The starting design is a 63-residue minibinder modelled against the anaerobic ribonucleoside-triphosphate reductase-activating protein of Erysipelotrichaceae. All structures and outcomes here are computed predictions, untested by experiment.

Target sequence: MRYHNITKDDMLNGKGLRSVLWLAGCDHACPGCHNPITWSLQGGIEFDEEAKAELFASLDNDYIDGVTLSGGDPLNLHNRKDVTTLVKELKEKFPNKSVWVYTGYLYDDVKDLELMEYIDVLVDGKFIEAQLSPSIPWVGSSNQKVIDVKKTREADRIIVV

Starting design: NLIERLEKIMDEFSDENGMEVPEYVKDLYEDIKNKPDLSEETEKHIEEQFKELLDEYAEFLKQ

Predicted starting complex, target first:
Amino acid sequence: MRYHNITKDDMLNGKGLRSVLWLAGCDHACPGCHNPITWSLQGGIEFDEEAKAELFASLDNDYIDGVTLSGGDPLNLHNRKDVTTLVKELKEKFPNKSVWVYTGYLYDDVKDLELMEYIDVLVDGKFIEAQLSPSIPWVGSSNQKVIDVKKTREADRIIVV
Amino acid sequence: NLIERLEKIMDEFSDENGMEVPEYVKDLYEDIKNKPDLSEETEKHIEEQFKELLDEYAEFLKQ
């Protein structure tokens, strides 16, 4: 998979202070998308062992609460295998840090993916410009949900954070 | 210190907009208060993001 950036000490893309991995690849093409440069699967640079080492080093600080996967769509079909491997490694290395994933897919469309076992929060849904809502934390538009994945899986109904 | 600067930012928002900061912003502030041993660079990044968040919300309120 490919990525555009790793941002550090981020407080705008999930609860607490976080590292954010901005992945390439998105098929949603949302009108008014904040990151259209991330749509191309050929954008950015390869997420290699050096990139992973940078991400993991950024998480190895007691004040960092976790990692967010965003950018294009981490759950794009071309990213899913590599994202699954990454979130498993993240939970193995940092079991006490949260993993957040932003996706344009809906929870019900992705709930059976293996990677769902290893993420704490899914922010689902496409950005809808007409529903732009800065007053709702961590979503771009009011149709999106901030989903507690563990509680949702246990209850078999969507539970938001 | 960082905490005093964040409090000042929230107070200025409230004075300029006639309302308290959103509750989730208060939650972010409280989370920051509990962080140990932040570097000066990290503190600067936190302050910049905190200001950006409230500026974006203030722009939304004008619409």
């Amino acid at each position: 998979m490919r990525y555009h950036n790793i941002t550090k000490d981020d407080m705008l893309n999930g609860k607490g202070l976080r590292s954010v991995l901005w992945l390439a690849g998105c098929d949603h093409a949302c009108p008014g998308c904040h990151n259209p440069i991330t749509w191309s699967l050929q954008g950015g640079i390869e997420f290699d062992e050096e990139a992973k080492a940078e991400l993991f080093a950024s998480l190895d600080n007691d004040y960092i609460d976790g990692v967010t996967l965003s950018g294009g769509d981490p759950l794009n079909l071309h990213n899913r295998k590599d994202v699954t491997t990454l979130v498993k490694e993240l939970k193995e290395k940092f079991p006490n840090k949260s993993v957040w994933v932003y996706t344009g897919y809906l929870y019900d469309d992705v709930k059976d993916l293996e990677l769902m076992e290893y993420i704490d929060v899914l922010v689902d849904g496409k950005f809808i410009e007409a529903q732009l809502s800065p007053s709702i934390p961590w979503v771009g538009s009011s149709n999106q949900k901030v989903i507690d994945v563990k509680k949702t899986r246990e209850a078999d109904r969507i539970i938001v954070v | 210190n960082l905490i005093e600067r964040l409090e000042k930012i929230m107070d200025e928002f409230s004075d300029e907009n006639g309302m308290e900061v959103p509750e989730y912003v208060k939650d972010l502030y409280e989370d920051i208060k509990n962080k140990p041993d932040l570097s000066e660079e990290t503190e600067k990044h936190i302050e910049e993001q905190f200001k950006e968040l409230l500026d974006e919300y203030a722009e939304f309120l004008k619409q």

The binder lays its second and third helices, and the loop between them, across a site made mostly of target loops. Both helices meet the target stretch from Asp9 to Leu17, and both reach the segment around target Pro134. The connecting loop sits by target Tyr63 and Asp65. Below, target residues are always labelled as such; all others belong to the binder.

## Candidate 1: Leu53→Met

Leu53, in helix 3, rests against target Leu12. Under Leu53→Met, predicted binding is essentially unaffected. Methionine keeps that contact, and Ile46 gains one with target Met11. Either nonpolar side chain seems to suit this spot, and the starting design stays.

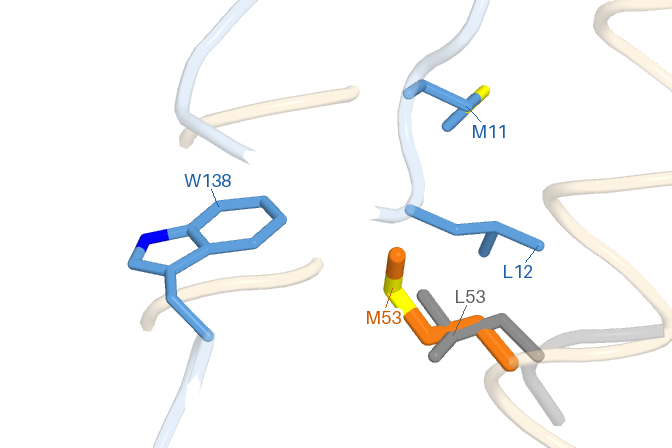
Leu53→Met near target Met11, Leu12 and Trp138, with the old side chain gray, the new one orange and target residues blue. Only one of the repeated predictions is pictured each time, with dashes for its possible hydrogen bonds; only those that persist from model to model count as bonds in the text.

## Candidate 2: Leu28→Gln and Glu52→Phe

Leu28, in helix 2, touches target Met11, while Glu52, in helix 3, only grazes target Leu12. The predicted verdict on this pair is favorable, and both mutations are carried forward. Gln28 hydrogen-bonds to the backbone of target Met11, Gly14 and Gly16 and lies against target Met11, Lys15 and Trp138. Phe52 settles onto target Leu12. An amide suits exposed backbone and a ring suits a nonpolar side chain, so either change could contribute.

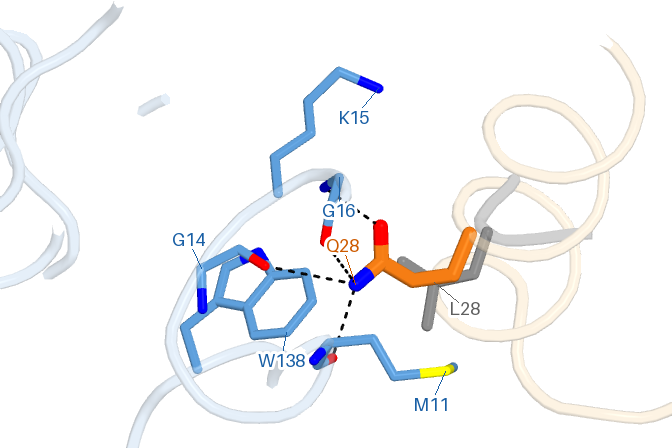
Leu28→Gln among target Met11, Gly14, Lys15, Gly16 and Trp138.

## Candidate 3: Gln28→Asn and Phe52→Arg

These mutations replace the amide bonded to the target backbone and the ring covering target Leu12. In this variant, interaction with the target is predicted to be disfavored, so candidate 2 stays. Asn28 retains only target Trp138, and Arg52 hardly reaches target Leu12. Asparagine is probably too short for the hydrogen bonds, though either mutation could be costly.

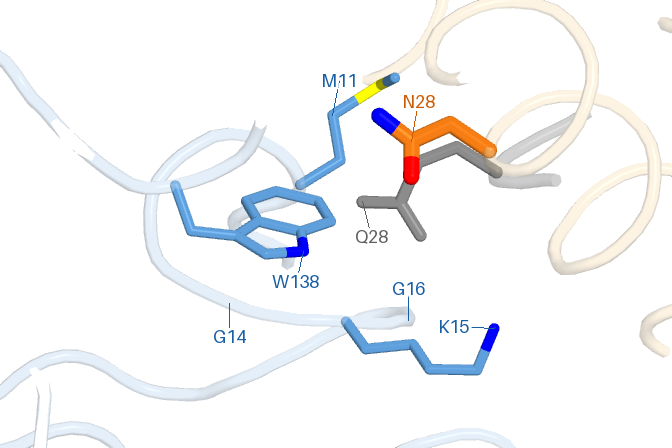
Gln28→Asn beside target Met11, Gly14, Lys15, Gly16 and Trp138.

## Candidate 4: Tyr24→Phe and Phe60→Tyr

Tyr24, in helix 2, hydrogen-bonds to the backbone of target Pro134 and touches target Ser135 and Pro137. Phe60, in helix 3, leans on target Pro134. As a result of the two mutations, predicted affinity holds, and neither is kept. Phe24 retains only target Pro137, while Tyr60 still meets target Pro134. Rings against prolines may matter more here than hydroxyl groups.

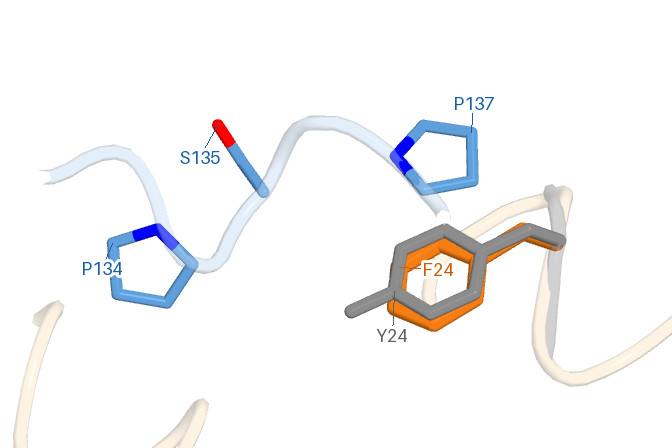
Tyr24→Phe beside target Pro134, Ser135 and Pro137.

## Candidate 5: Leu38→Asn and Phe50→Glu

Leu38, in the loop, touches target Tyr63, and Phe50, in helix 3, touches target Met11. For this variant, predicted affinity declines sharply, and the pair is dropped. The binder can no longer be placed reliably, so its contacts are unknown. Putting polar groups at two nonpolar contacts is a plausible cause, particularly if the glutamate's charge would be buried.

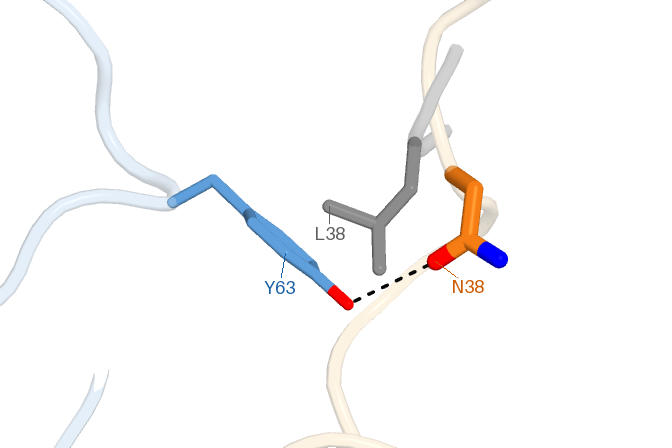
Leu38→Asn with target Tyr63.

## Candidate 6: Gln28→Phe

Gln28 bonds to the backbone of target Met11, Gly14 and Gly16. Predicted binding after Gln28→Phe is on par with the best design so far, and glutamine stays. The ring lies against target Met11, Gly16 and Leu17, while Ile32 shifts from target Met11 to Leu17. Nonpolar contact apparently makes up for the lost hydrogen bonds.

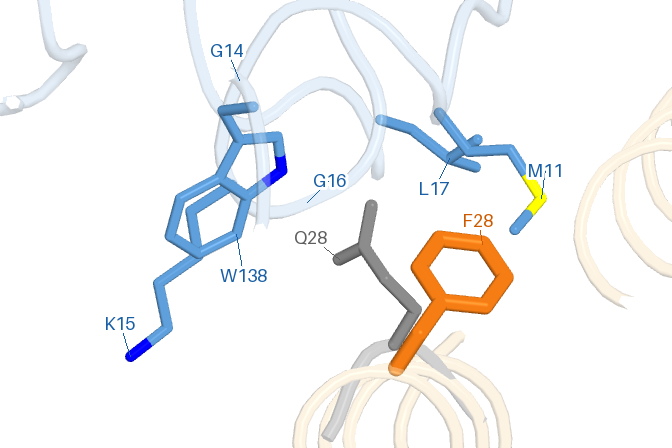
Gln28→Phe among target Met11, Gly14, Lys15, Gly16, Leu17 and Trp138.

## Candidate 7: Asp31→Asn

Asp31, in helix 2, forms a salt bridge with target Lys15. Under Asp31→Asn, predicted binding is better, and the mutation is carried forward. Asn31 only brushes target Lys15 and Gly16, but Ile32 gains contacts with target Gly16 and Leu17. In the starting design Asp31 lay near the like-charged target Asp65, so removing its charge may relieve repulsion and let the helix settle.

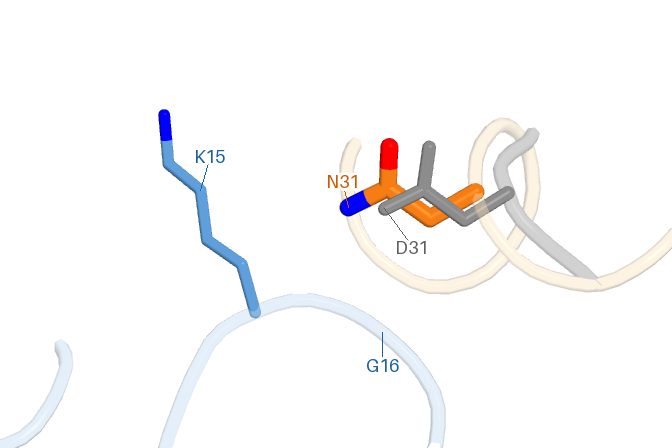
Asp31→Asn beside target Lys15 and Gly16.

## Candidate 8: Leu38→Phe and His45→Lys

Leu38 touches target Tyr63. His45, in helix 3, hydrogen-bonds to the backbone of target Lys8 and rests on target Asp9. The predicted verdict is strongly unfavorable, so candidate 7 stays. Phe38 adds target Leu17 and Lys45 forms a salt bridge with target Asp9, but the backbone bond disappears and Ile32 loses target Met11 and Gly16. Helix 2 may be displaced, though the contacts do not clearly explain so large a loss.

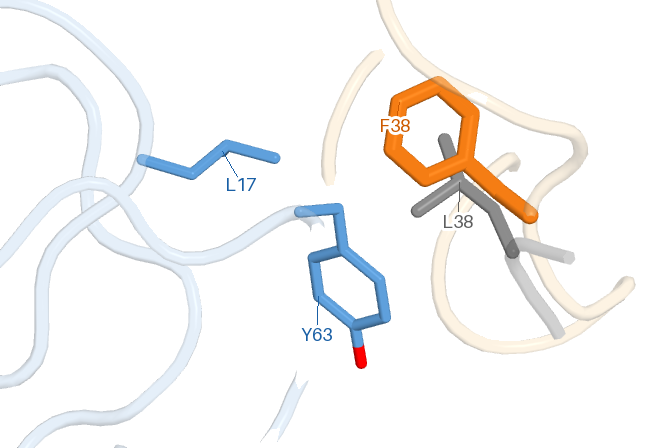
Leu38→Phe beside target Leu17 and Tyr63.

## Candidate 9: Thr42→Val and His45→Lys

Thr42, in helix 3, hydrogen-bonds to target Asp9, which His45 also touches. In this variant, interaction with the target is predicted to be about the same, and neither mutation is kept. Val42 loses the hydrogen bond but touches target Asp9 and Tyr63, and Lys45 again pairs with target Asp9. Lysine alone therefore seems unlikely to explain the previous loss.

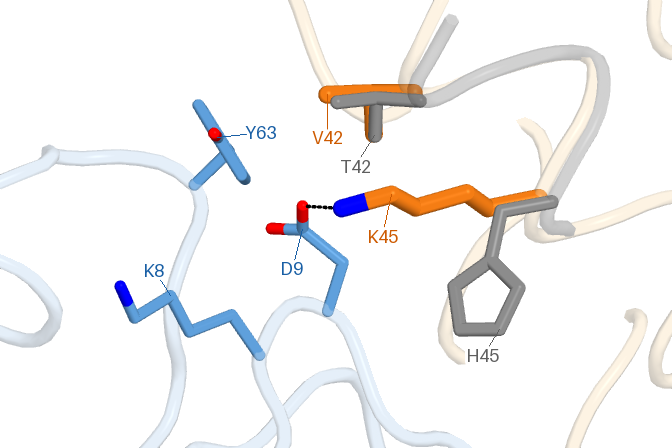
Thr42→Val and His45→Lys near target Lys8, Asp9 and Tyr63.

## Candidate 10: Thr42→Val and Leu53→Met

Thr42 bonds to target Asp9, and Leu53 meets target Leu12. As a result of these mutations, predicted affinity holds, leaving candidate 7 in place. Both new side chains touch the same partners. Valine has nearly the shape of threonine, which suggests that fit matters more at position 42 than the hydrogen bond.

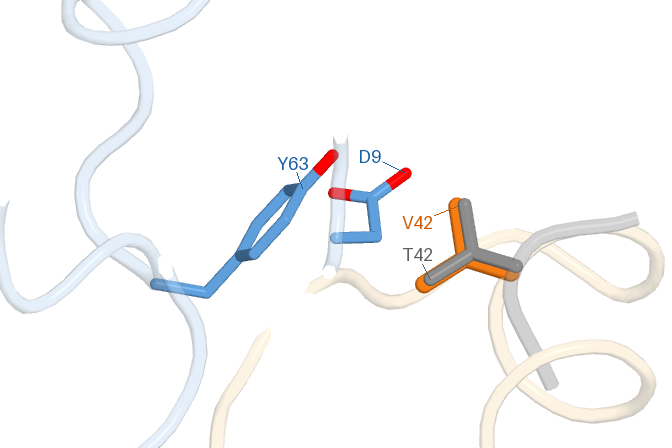
Thr42→Val near target Asp9 and Tyr63.

## Candidate 11: Asp27→Glu

Asp27, in helix 2, has no consistent contact with the target. For the Asp27→Glu variant, predicted affinity holds steady, and the mutation is not kept. The longer side chain carries the same charge and finds no lasting partner either.

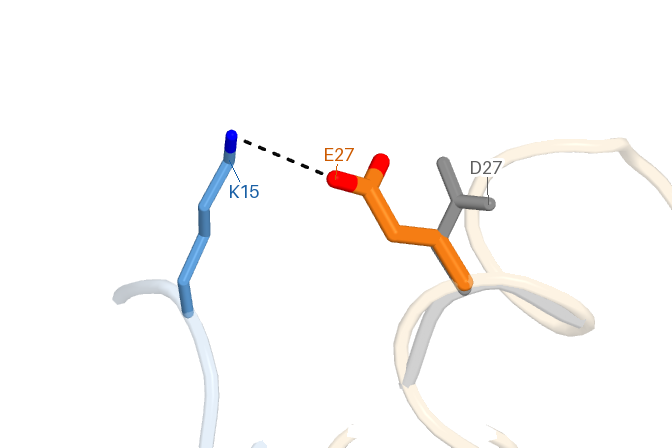
Asp27→Glu with target Lys15.

## Candidate 12: Gln28→Asn and Asp37→Gln

Gln28 bonds to the target backbone, while Asp37, in the loop, just skims target Tyr63. Predicted binding after these mutations is worse than that of the best design so far, and both are dropped. Asn28 touches only target Met11, Gln37 has no steady partner, and Ile32 loses target Met11 and Gly16. As in candidate 3, suspicion falls on asparagine, which seems to lack both glutamine's reach and phenylalanine's surface.

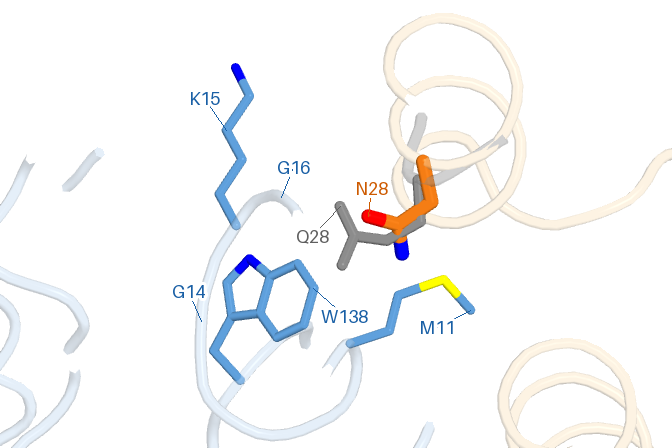
Gln28→Asn near target Met11, Gly14, Lys15, Gly16 and Trp138.

## Candidate 13: Ile46→Thr and Phe50→Trp

In helix 3, Ile46 touches target Leu17 and Phe50 touches target Met11. Under this pair, predicted binding is far worse, and neither is kept. Thr46 scarcely reaches target Met11 or Leu17. Trp50 still meets target Met11, but Ile32 loses target Gly16. The smaller, polar threonine may leave a gap in the nonpolar center, the bulky tryptophan may crowd it, or both.

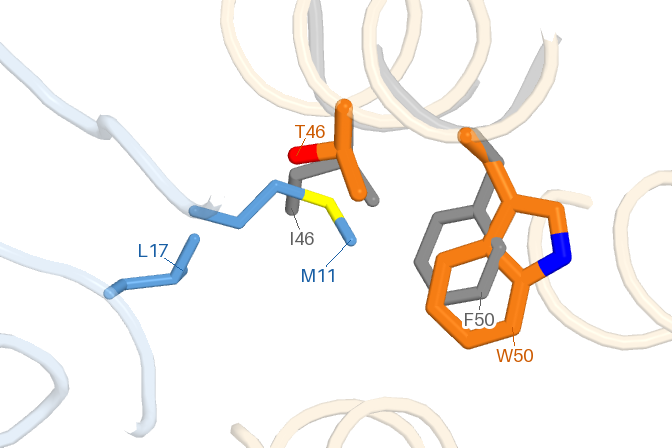
Ile46→Thr and Phe50→Trp beside target Met11 and Leu17.

## Candidate 14: Lys35→Leu and Gln49→Arg

Lys35, in the loop, touches target Leu17, bonds to the backbone of target Tyr63 and forms a salt bridge with target Asp65. Gln49, in helix 3, bonds to the backbone of target Asp9 and Met11 and touches target Asp10 and Leu12. The predicted verdict is strongly unfavorable, and the pair is dropped. No dependable placement emerges. Leucine cannot make lysine's polar bonds, and arginine probably fits poorly in glutamine's place, but their effects cannot be separated.

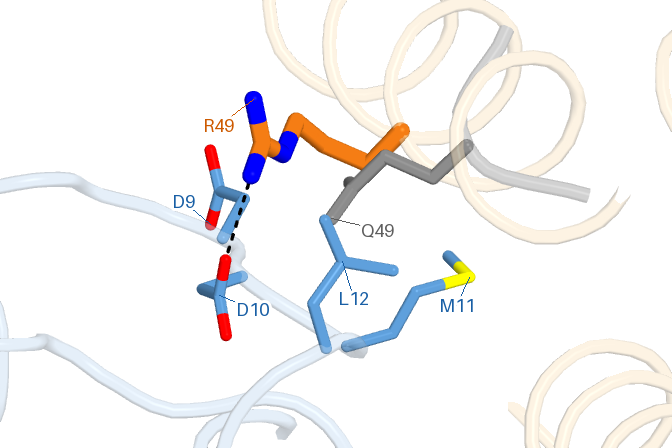
Gln49→Arg with target Asp9, Asp10, Met11 and Leu12.

## Candidate 15: Gln28→His and Asn31→Asp

Gln28 bonds to the backbone of target Met11, Gly14 and Gly16, while Asn31 lightly touches target Lys15 and Gly16. In this variant, interaction is predicted to be disfavored, so candidate 7 stays. Of those bonds, His28 keeps only the one to target Met11, and Ile32 loses target Gly16 and Leu17. Restoring Asp31 reverses an earlier gain, so histidine need not be the cause.

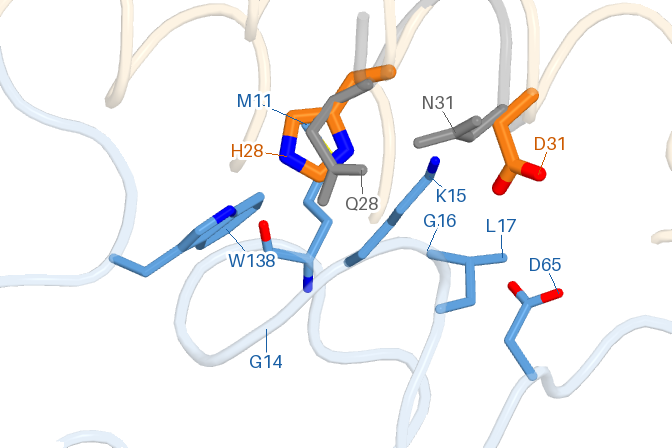
Gln28→His and Asn31→Asp among target Met11, Gly14, Lys15, Gly16, Leu17, Asp65 and Trp138.

## Candidate 16: Tyr24→Phe

Tyr24 bonds to the backbone of target Pro134 and touches target Ser135 and Pro137. As a result of Tyr24→Phe alone, predicted affinity holds, and tyrosine stays. The ring keeps target Ser135 and Pro137, so the hydrogen bond appears dispensable.

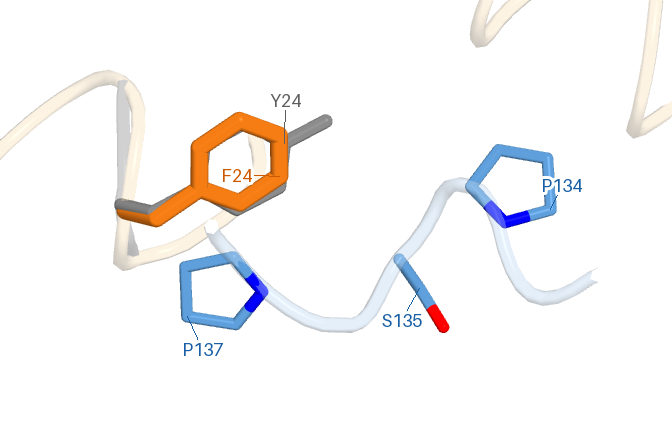
Tyr24→Phe near target Pro134, Ser135 and Pro137.

## Candidate 17: Phe50→Met and Leu53→Met

Phe50 rests on target Met11, and Leu53 on target Leu12. For this variant, predicted affinity improves, and both mutations are carried forward. The methionines keep those partners, and Ile46 gains target Met11. Flexible nonpolar chains may fit this surface more closely. Leu53→Met made little difference earlier, which points to Met50 or the combination, although Phe50→Met is not tested alone.

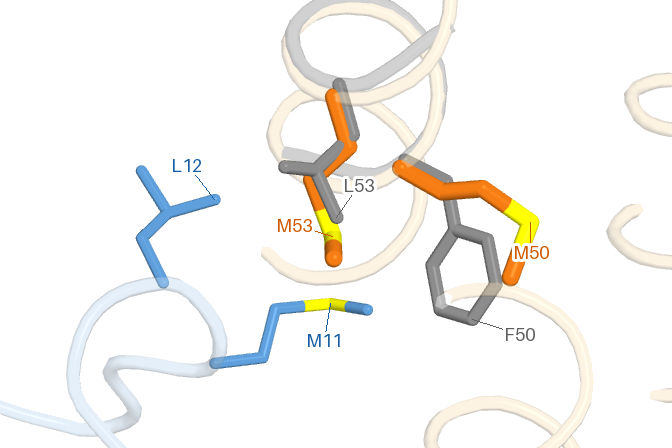
Phe50→Met and Leu53→Met beside target Met11 and Leu12.

## Candidate 18: Thr42→Val and Glu56→Arg

Thr42 bonds to target Asp9, while Glu56, farther along helix 3, has no steady partner. Predicted binding after these mutations is on par with the best design so far, and neither is kept. Val42 still touches target Asp9. Arg56 stays clear of the target, which probably explains why reversing the charge matters little.

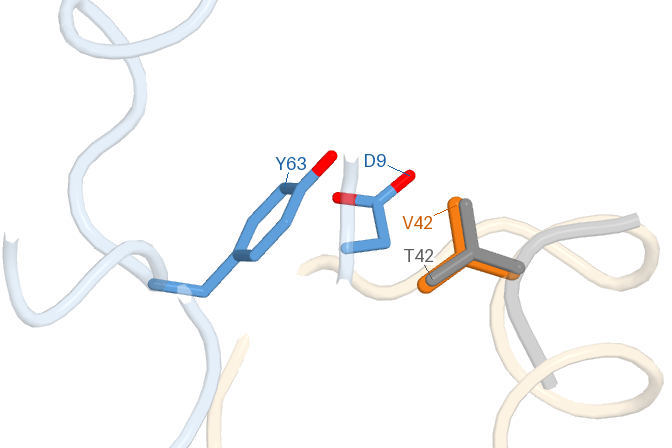
Thr42→Val beside target Asp9 and Tyr63.

## Candidate 19: Leu38→Phe and Thr42→Val

Leu38 touches target Tyr63, and Thr42 bonds to target Asp9. Under this pair, predicted binding is essentially unaffected, so candidate 17 stays. Phe38 adds target Leu17 and Val42 remains against target Asp9, but helix 2 loses contacts with target Lys15, Gly16 and Ser135. Both mutations of candidate 8 have now been tolerated alongside Val42, suggesting that its loss depends on the combination.

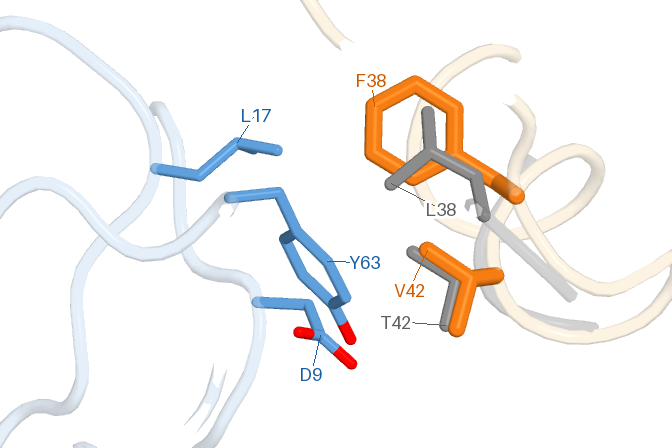
Leu38→Phe and Thr42→Val near target Asp9, Leu17 and Tyr63.

## What the target wants

The best design overall is candidate 17, carrying Leu28→Gln, Asp31→Asn, Phe50→Met, Glu52→Phe and Leu53→Met. It has a confidently modelled interface and is predicted to bind far better than the starting design.

Final design: NLIERLEKIMDEFSDENGMEVPEYVKDQYENIKNKPDLSEETEKHIEEQMKFMLDEYAEFLKQ

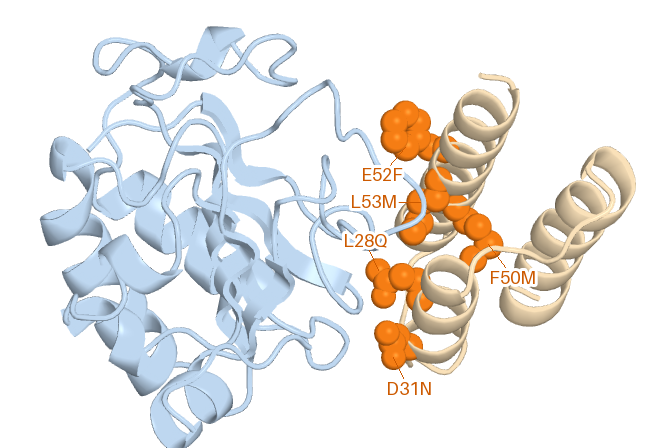
The whole final complex, with the target pale blue, the binder pale orange and the side chains that differ from the start as orange spheres.

The predictions favor nonpolar cover for target Met11, Leu12 and Leu17, supplied by Ile32, Ile46, Met50, Phe52 and Met53. Around this center, Gln28 and Gln49 bond to exposed target backbone, and Lys35 pairs with target Asp65. Phenylalanine serves about as well at 28, and position 31 does better with asparagine than aspartate. Rings at 24 and 60 meet the target prolines, and a nonpolar residue at 38 meets target Tyr63. The hydroxyls at 24 and 42 appear optional.

The predictions argue against shortening Gln28 to asparagine or restoring the negative charge at 31. The largest predicted losses come from pairs whose members cannot be blamed separately: Asn38 with Glu50, Thr46 with Trp50, Leu35 with Arg49, and Phe38 with Lys45. Overall, they favor keeping the center nonpolar and closely fitted, and leaving Lys35 and Gln49 in place.